A phenylalanine set in a glycine- and alanine-rich helix was the most distinctive residue of the site, with charged side chains nearby. The target was a fungal phosphoglycerate mutase family protein, and the binder a helical miniprotein of 66 residues. All structures and binding outcomes below were computed, and none was measured.

Target sequence: MGWFDDSSDQAQAYEEVTQRPHEAKWSHELIGGAAAYEAAKAYEDHVAQNGHPDEHAQAKEILAGAIGFFVDREVETKGLDFIDREKAKRHAQQQAEEQLNNQYGDRW

Starting binder: SVEATIRFLEHELRTGRDDLSALFRGYAIADRWLRREAKTEEDKRRFRELKRRFHEAIEEAKRRRQ

The predicted pose of the binder on its target:
Amino acid sequence: MGWFDDSSDQAQAYEEVTQRPHEAKWSHELIGGAAAYEAAKAYEDHVAQNGHPDEHAQAKEILAGAIGFFVDREVETKGLDFIDREKAKRHAQQQAEEQLNNQYGDRW
Amino acid sequence: SVEATIRFLEHELRTGRDDLSALFRGYAIADRWLRREAKTEEDKRRFRELKRRFHEAIEEAKRRRQ
């Protein structure tokens, strides 16, 4: 996994959310970090199947969709209505786009 | 326009069943229009329903990959 190393906040958030949900200290940052990690996986799966998107906006939309899907599912299935979904999605998108640019910024 | 966007999203649901990236894009577009572009309660309801349809399509597509 090239976007987020194992010691990153995002990798740790993803592990906490998926492996230890009963111990998780839920916040928009935790869900957002986990969502960014998942979005990176979704993007790399897209690239493996389809190649890179032709446009930066298309890449951002793939990330946004994966993030939105993950956040909405976690909030709804775990009863986390106290979480600000907009903040979680924005937090995740900022982190994912930063890594998109680090990994592939020269493409656009 | 609202109508053109809804028609596009309905088309994507019909044609993107096995393409997770297309489904994620559709989800993002529906979510953005729900939050930012839809002005009437009826239009918000339409995008909310499309968002749910993309959610379900994504879940189904993920199941098929197993």
């Amino acid at each position: 996994m090239g976007w987020f190393d194992d010691s990153s906040d995002q990798a740790q958030a993803y592990e906490e959310v998926t492996q230890r949900p009963h111990e998780a200290k839920w916040s928009h940052e935790l869900i957002g970090g986990a969502a960014a990690y998942e979005a990176a996986k979704a993007y790399e799966d897209h690239v493996a199947q389809n190649g890179h998107p032709d446009e930066h906006a298309q890449a951002k939309e793939i990330l946004a969709g994966a993030i939105g899907f993950f956040v909405d599912r976690e909030v709804e299935t775990k009863g986390l209505d106290f979480i600000d979904r907009e903040k979680a999605k924005r937090h995740a998108q900022q982190q994912a786009e930063e890594q998109l640019n680090n990994q592939y910024g020269d493409r656009w | 326009s609202v109508e053109a966007t809804i028609r596009f999203l309905e088309h994507e649901l019909r044609t993107g069943r096995d393409d997770l990236s297309a489904l994620f894009r559709g989800y993002a577009i529906a979510d953005r229009w729900l939050r930012r572009e839809a002005k009437t309660e009826e239009d918000k309801r339409r995008f909310r329903e499309l968002k749910r349809r993309f959610h379900e399509a994504i879940e189904e597509a993920k199941r098929r990959r197993q």

The binder's second and third helices faced the target. Each round mutated the parent sequence, meaning the best design up to that point. Mutated residues always belong to the binder, and their contact partners to the target.

## Round 1: Arg25 to Asn

Arg25, on the second helix, rested against the target's Glu61. The Asn variant behaved as a compromised binder in the prediction. It had no reliable bound pose, perhaps because Asn was too short to reach Glu61.

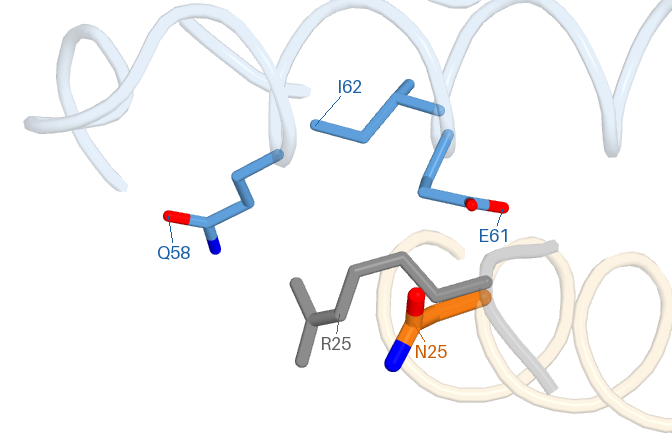
Arg25 to Asn beside Gln58, Glu61 and Ile62, with the old side chain gray, the new one orange and target residues blue. Dashes in these pictures mark polar contacts in a single prediction; only those that persist from model to model count as bonds in the text.

## Round 2: Phe24 to Ser

Phe24, on the same helix, lay across the target's Ala42, Gly65, Ala66 and Phe69. Given Ser here, the binder was expected to bind worse. Its placement became uncertain, plausibly because Ser could not fill the space over those small residues.

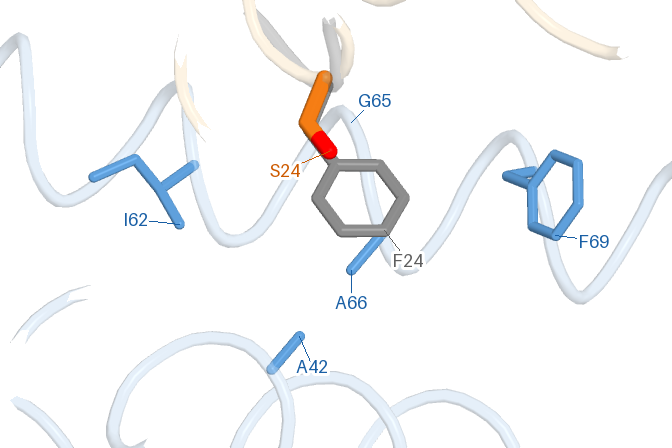
Phe24 to Ser near the target's Ala42, Gly65, Ala66 and Phe69.

## Round 3: Tyr27 to Trp

Tyr27, a turn further along, covered the target's Gly68 and Phe69 and hydrogen-bonded to Asp72. Trp was predicted to impair binding, and no convincing complex emerged. The larger ring may have fitted poorly, and it lacked the Tyr hydroxyl.

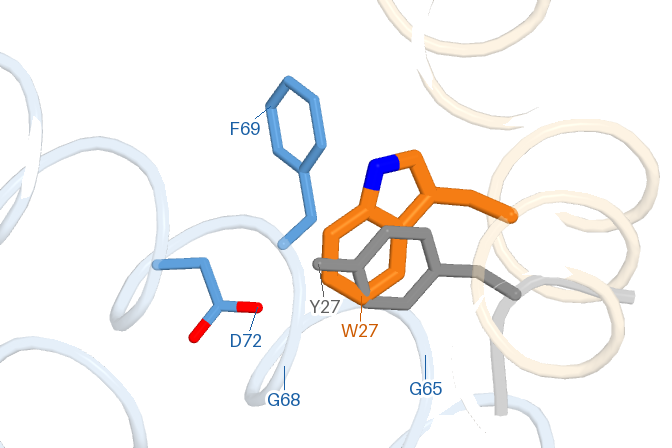
Tyr27 to Trp near the target's Gly68, Phe69 and Asp72.

## Round 4: Ser21 to Thr, Ile29 to Asp, His55 to Met

Ser21 hydrogen-bonded to the target's His46 and touched Ile62, while Ile29 only grazed Glu61. His55, on the third helix, met Phe69 and Arg73. The variant was modelled as a poorer binder, without a dependable pose. Asp29 may have repelled Glu61, although no mutation could be singled out.

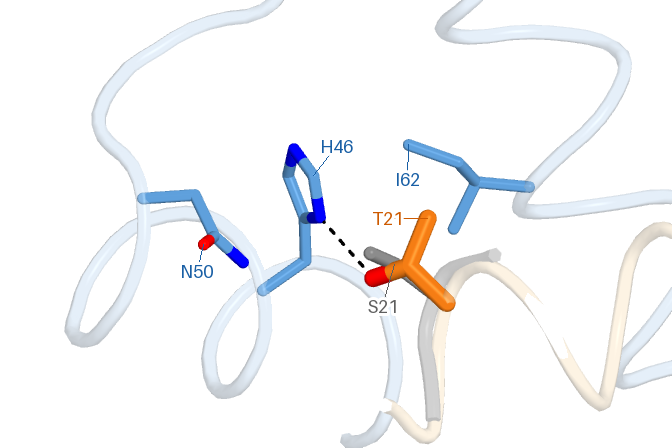
Ser21 to Thr near the target's His46, Asn50 and Ile62.

## Round 5: Tyr27 to His, Arg35 to Ser, Arg65 to Asn

Tyr27 bridged the target's Gly68, Phe69 and Asp72, Arg35 formed a salt bridge with Glu86, and Arg65 brushed Gln49. With these mutations, the binder was predicted to bind less well. No pose was trustworthy, and losing Tyr27 was only one possible cause.

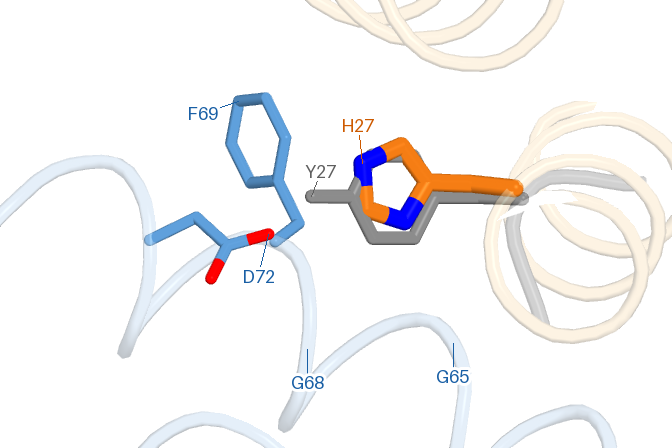
Tyr27 to His near the target's Gly68, Phe69 and Asp72.

## Round 6: Arg25 to Gln

Arg25 leaned on the target's Glu61 without forming a salt bridge. Gln was predicted to improve binding, and the variant became the parent sequence. Gln25 hydrogen-bonded to the target's Gln58 and contacted both Glu61 and Ile62. Being longer than Asn and more compact than Arg, it apparently placed its amide at a suitable distance.

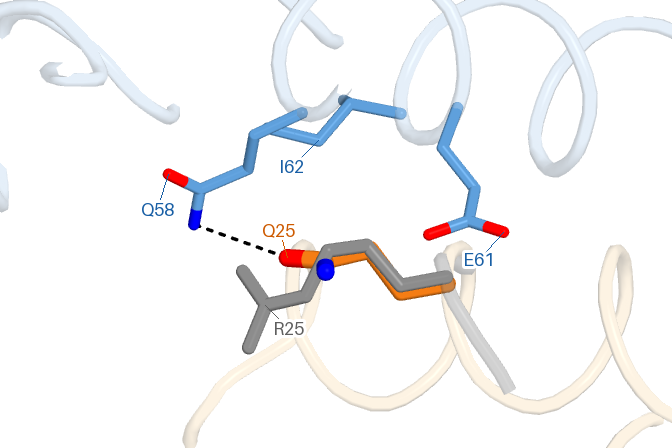
Arg25 to Gln beside the target's Gln58, Glu61 and Ile62.

## Round 7: Tyr27 to Phe, Arg35 to Ile, Ile58 to Tyr

Tyr27 hydrogen-bonded to the target's Asp72, Arg35 paired with Glu86, and the binder's Ile58 touched Phe69. The variant behaved as a severely compromised binder in the model, with no credible pose. A missing hydroxyl at position 27 or crowding at position 58 might have contributed, but the effects were inseparable.

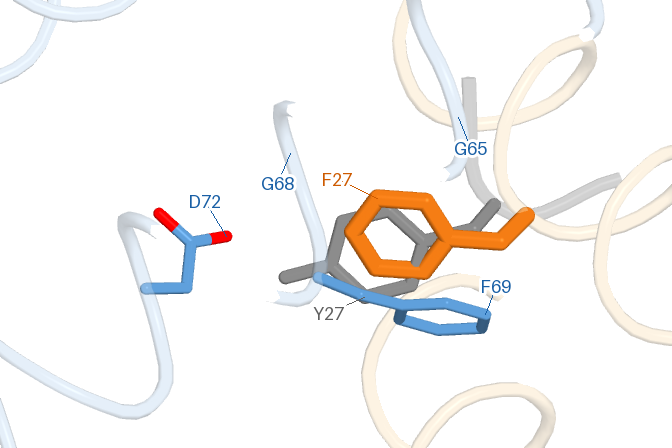
Tyr27 to Phe near the target's Gly68, Phe69 and Asp72.

## Round 8: Arg35 to Leu

Arg35, late in the second helix, lay against the target's Glu86 in a salt bridge. Given Leu, the binder was expected to bind far better, and this became the parent sequence. Leu35 kept the contact without the charge pairing. Elsewhere, Gln25 gained a hydrogen bond to Glu61, the binder's Arg65 lost one to Gln49, and Asp31 came near the like-charged Glu86. Leu may have helped the helix settle, but the contacts did not explain so large a gain.

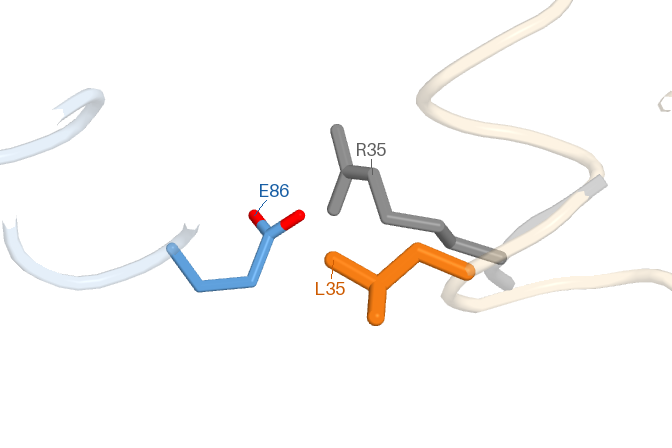
Arg35 to Leu beside the target's Glu86.

## Round 9: Phe24 to His, Ile29 to His, Arg32 to His

Phe24 covered the patch around the target's Gly65, Ile29 touched Glu61, and Arg32 formed a salt bridge with Glu61. Together the mutations were predicted to impair binding greatly, leaving no reliable pose. Weaker nonpolar packing and loss of the salt bridge were both plausible causes.

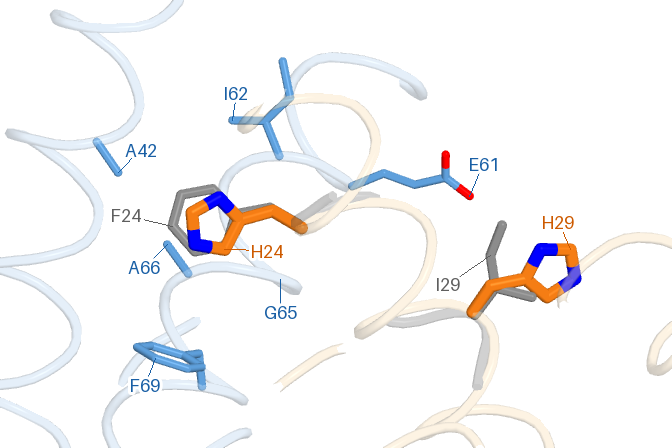
Phe24 to His and Ile29 to His near the target's Ala42, Glu61, Gly65 and Phe69.

## Round 10: Gln25 to Met

Gln25 hydrogen-bonded to the target's Gln58 and Glu61 and touched Ile62. The Met variant was computed to be a weaker binder. Met25 reached all three residues but made neither hydrogen bond, and the binder's Ile29 lost contact with Glu61. The amide therefore seemed to matter as well as the length.

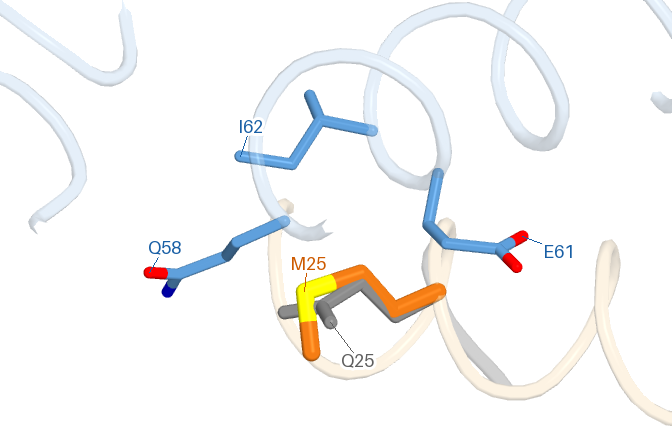
Gln25 to Met beside the target's Gln58, Glu61 and Ile62.

## Round 11: Phe24 to Asn

Phe24 still spanned the target's Ala42, Gly65, Ala66 and Phe69. With Asn, the binder was predicted to bind far worse and could not be placed with confidence. As with Ser, a small polar group presumably suited this nonpolar hollow poorly.

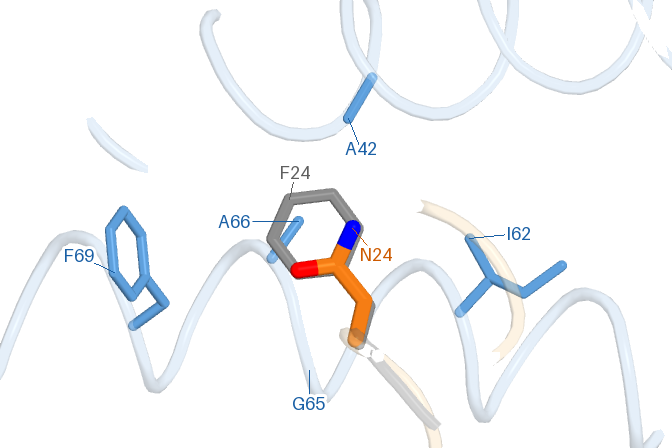
Phe24 to Asn, laid onto the parent's pose, near the target's Ala42, Gly65, Ala66 and Phe69.

## Round 12: His11 to Glu, His55 to Gly, Lys62 to Leu

His11, on the first helix, had no stable target contact. On the third, His55 touched the target's Phe69 and Arg73, while Lys62 touched Phe69 and formed a salt bridge with Glu38. The combination was predicted to improve binding, and all three mutations entered the parent sequence.

Leu62 nestled against Phe69 and Phe70, Gly55 scarcely reached Phe69, and Glu11 stayed clear of the target. The second helix's contacts also shifted: Leu20 took over from Ser21 at His46, Phe24 traded Phe69 for the target's Ile62, and Ala28 reached Glu61. Leucine against two aromatic rings offered a plausible explanation, but it was not tested alone.

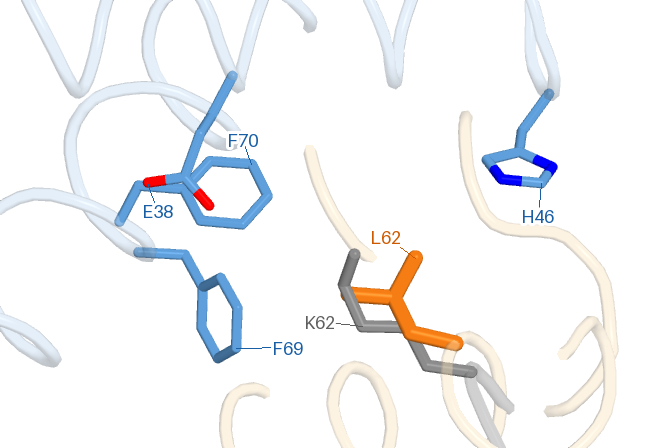
Lys62 to Leu near the target's Glu38, Phe69 and Phe70.

## Round 13: Gln25 to Arg, Leu35 to Tyr, Lys51 to Pro

Gln25 hydrogen-bonded to the target's Glu61, Leu35 touched Glu86, and Lys51 paired with Asp72 close to the like-charged Lys89. The variant behaved as a much poorer binder in the prediction. Arg25 formed a salt bridge with Glu61, but neither Tyr35 nor Pro51 held a lasting contact. Proline may also have distorted the third helix, although the blame could not be divided.

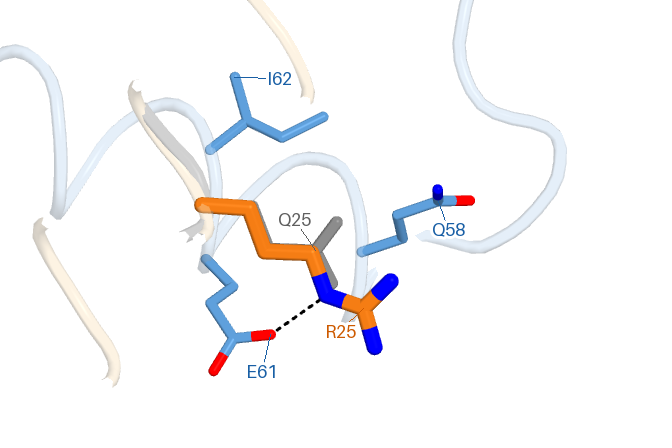
Gln25 to Arg beside the target's Gln58, Glu61 and Ile62.

## Round 14: Glu59 to Ile

Glu59, on the third helix, lay against the target's Phe69. Given Ile, the binder was expected to bind about as well as before, and the parent sequence was retained. Ile59 made the same contact, suggesting that either side chain's carbon atoms sufficed.

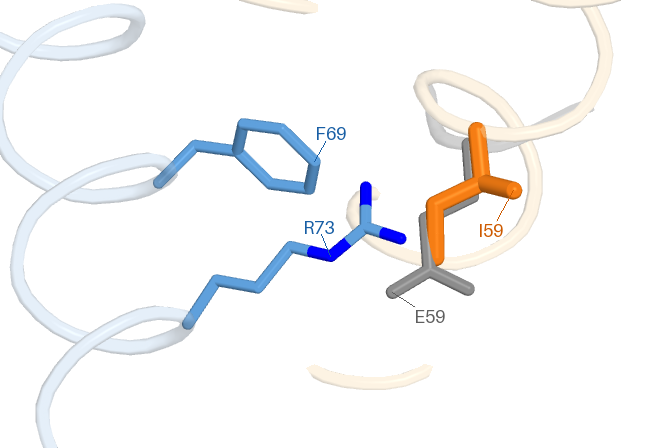
Glu59 to Ile near the target's Phe69 and Arg73.

## Round 15: Leu20 to Tyr, Ser21 to Arg, Tyr27 to Thr

Leu20 and Ser21, early in the second helix, touched the target's His46 and Val47 respectively, and Tyr27 retained Gly68, Phe69 and Asp72. The set was computed to impair binding severely, and no dependable pose remained. Added bulk at positions 20 and 21, loss of the ring at 27, or both could have been responsible.

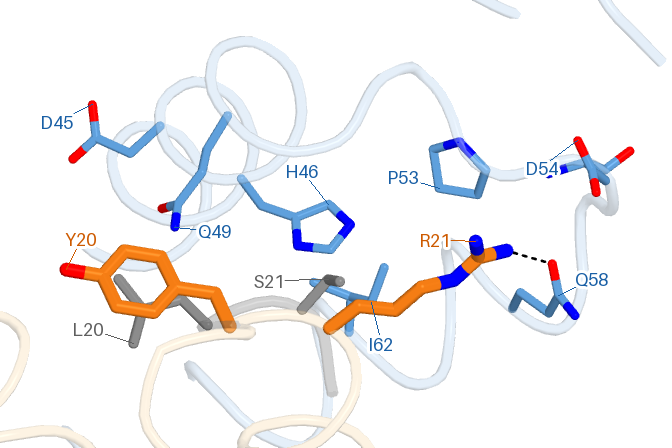
Ser21 to Arg and Leu20 to Tyr near the target's His46, Gln49, Gln58 and Ile62.

## Round 16: Ser21 to Leu

Ser21 sat against the target's Val47. The Leu variant was modelled as a compromised binder. Leu21 reached Tyr43, His46 and Ile62, but the binder's Leu20 and Arg65 both lost His46. The larger side chain may have displaced its neighbours.

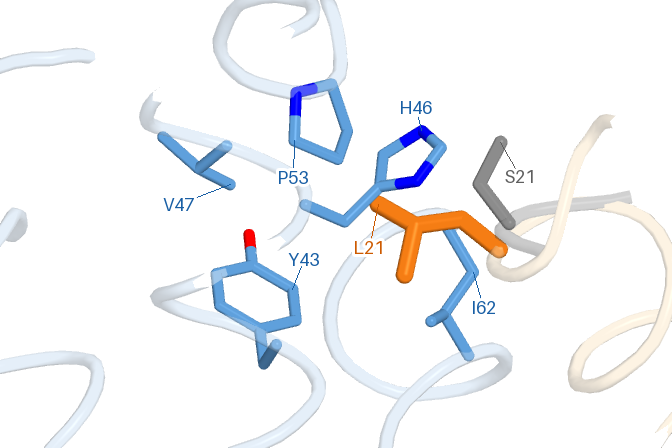
Ser21 to Leu near the target's Tyr43, His46, Val47 and Ile62.

## The final design

The best design came from round 12 and carried His11 to Glu, Arg25 to Gln, Arg35 to Leu, His55 to Gly and Lys62 to Leu. It was predicted to bind far better than the starting binder, with a confidently modelled interface.

Final binder: SVEATIRFLEEELRTGRDDLSALFQGYAIADRWLLREAKTEEDKRRFRELKRRFGEAIEEALRRRQ

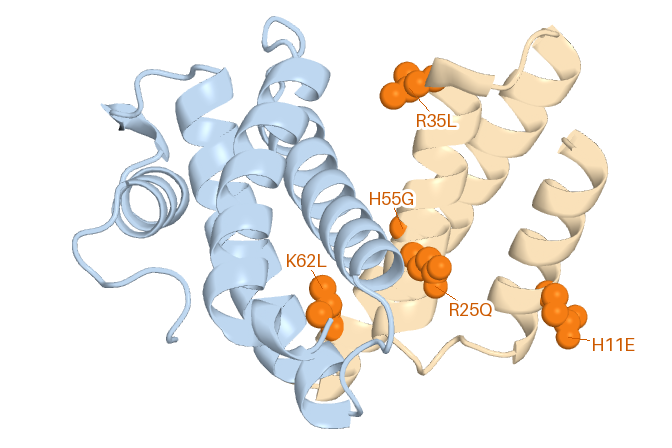
The whole final complex, with the target pale blue, the binder pale orange and the side chains that differ from the start as orange spheres.

## What the target wanted

The predictions favored a nonpolar centre with well-placed polar groups around it. The binder's Phe24 covered the target's Ala42, Ile62, Gly65 and Ala66, while Tyr27 lay over Gly68 and Phe69 and hydrogen-bonded to Asp72. Binder positions 58, 59 and 62 flanked Phe69, with Leu62 also reaching Phe70, and position 59 accepted Glu or Ile.

Around this centre, the models preferred Gln at binder position 25, facing Glu61, and Leu over Arg at 35, facing Glu86. The binder's Asp31, Arg32 and Lys51 formed salt bridges with the target's Lys89, Glu61 and Asp72 respectively, although none was tested alone.

The predictions argued against small polar residues at binder position 24, Asn or Met at 25, and Leu in place of the small Ser21. Every variant lacking Tyr27 also fared worse, though only Trp was tried in isolation. Salt bridges were an unreliable guide, since two of the favored mutations each removed one.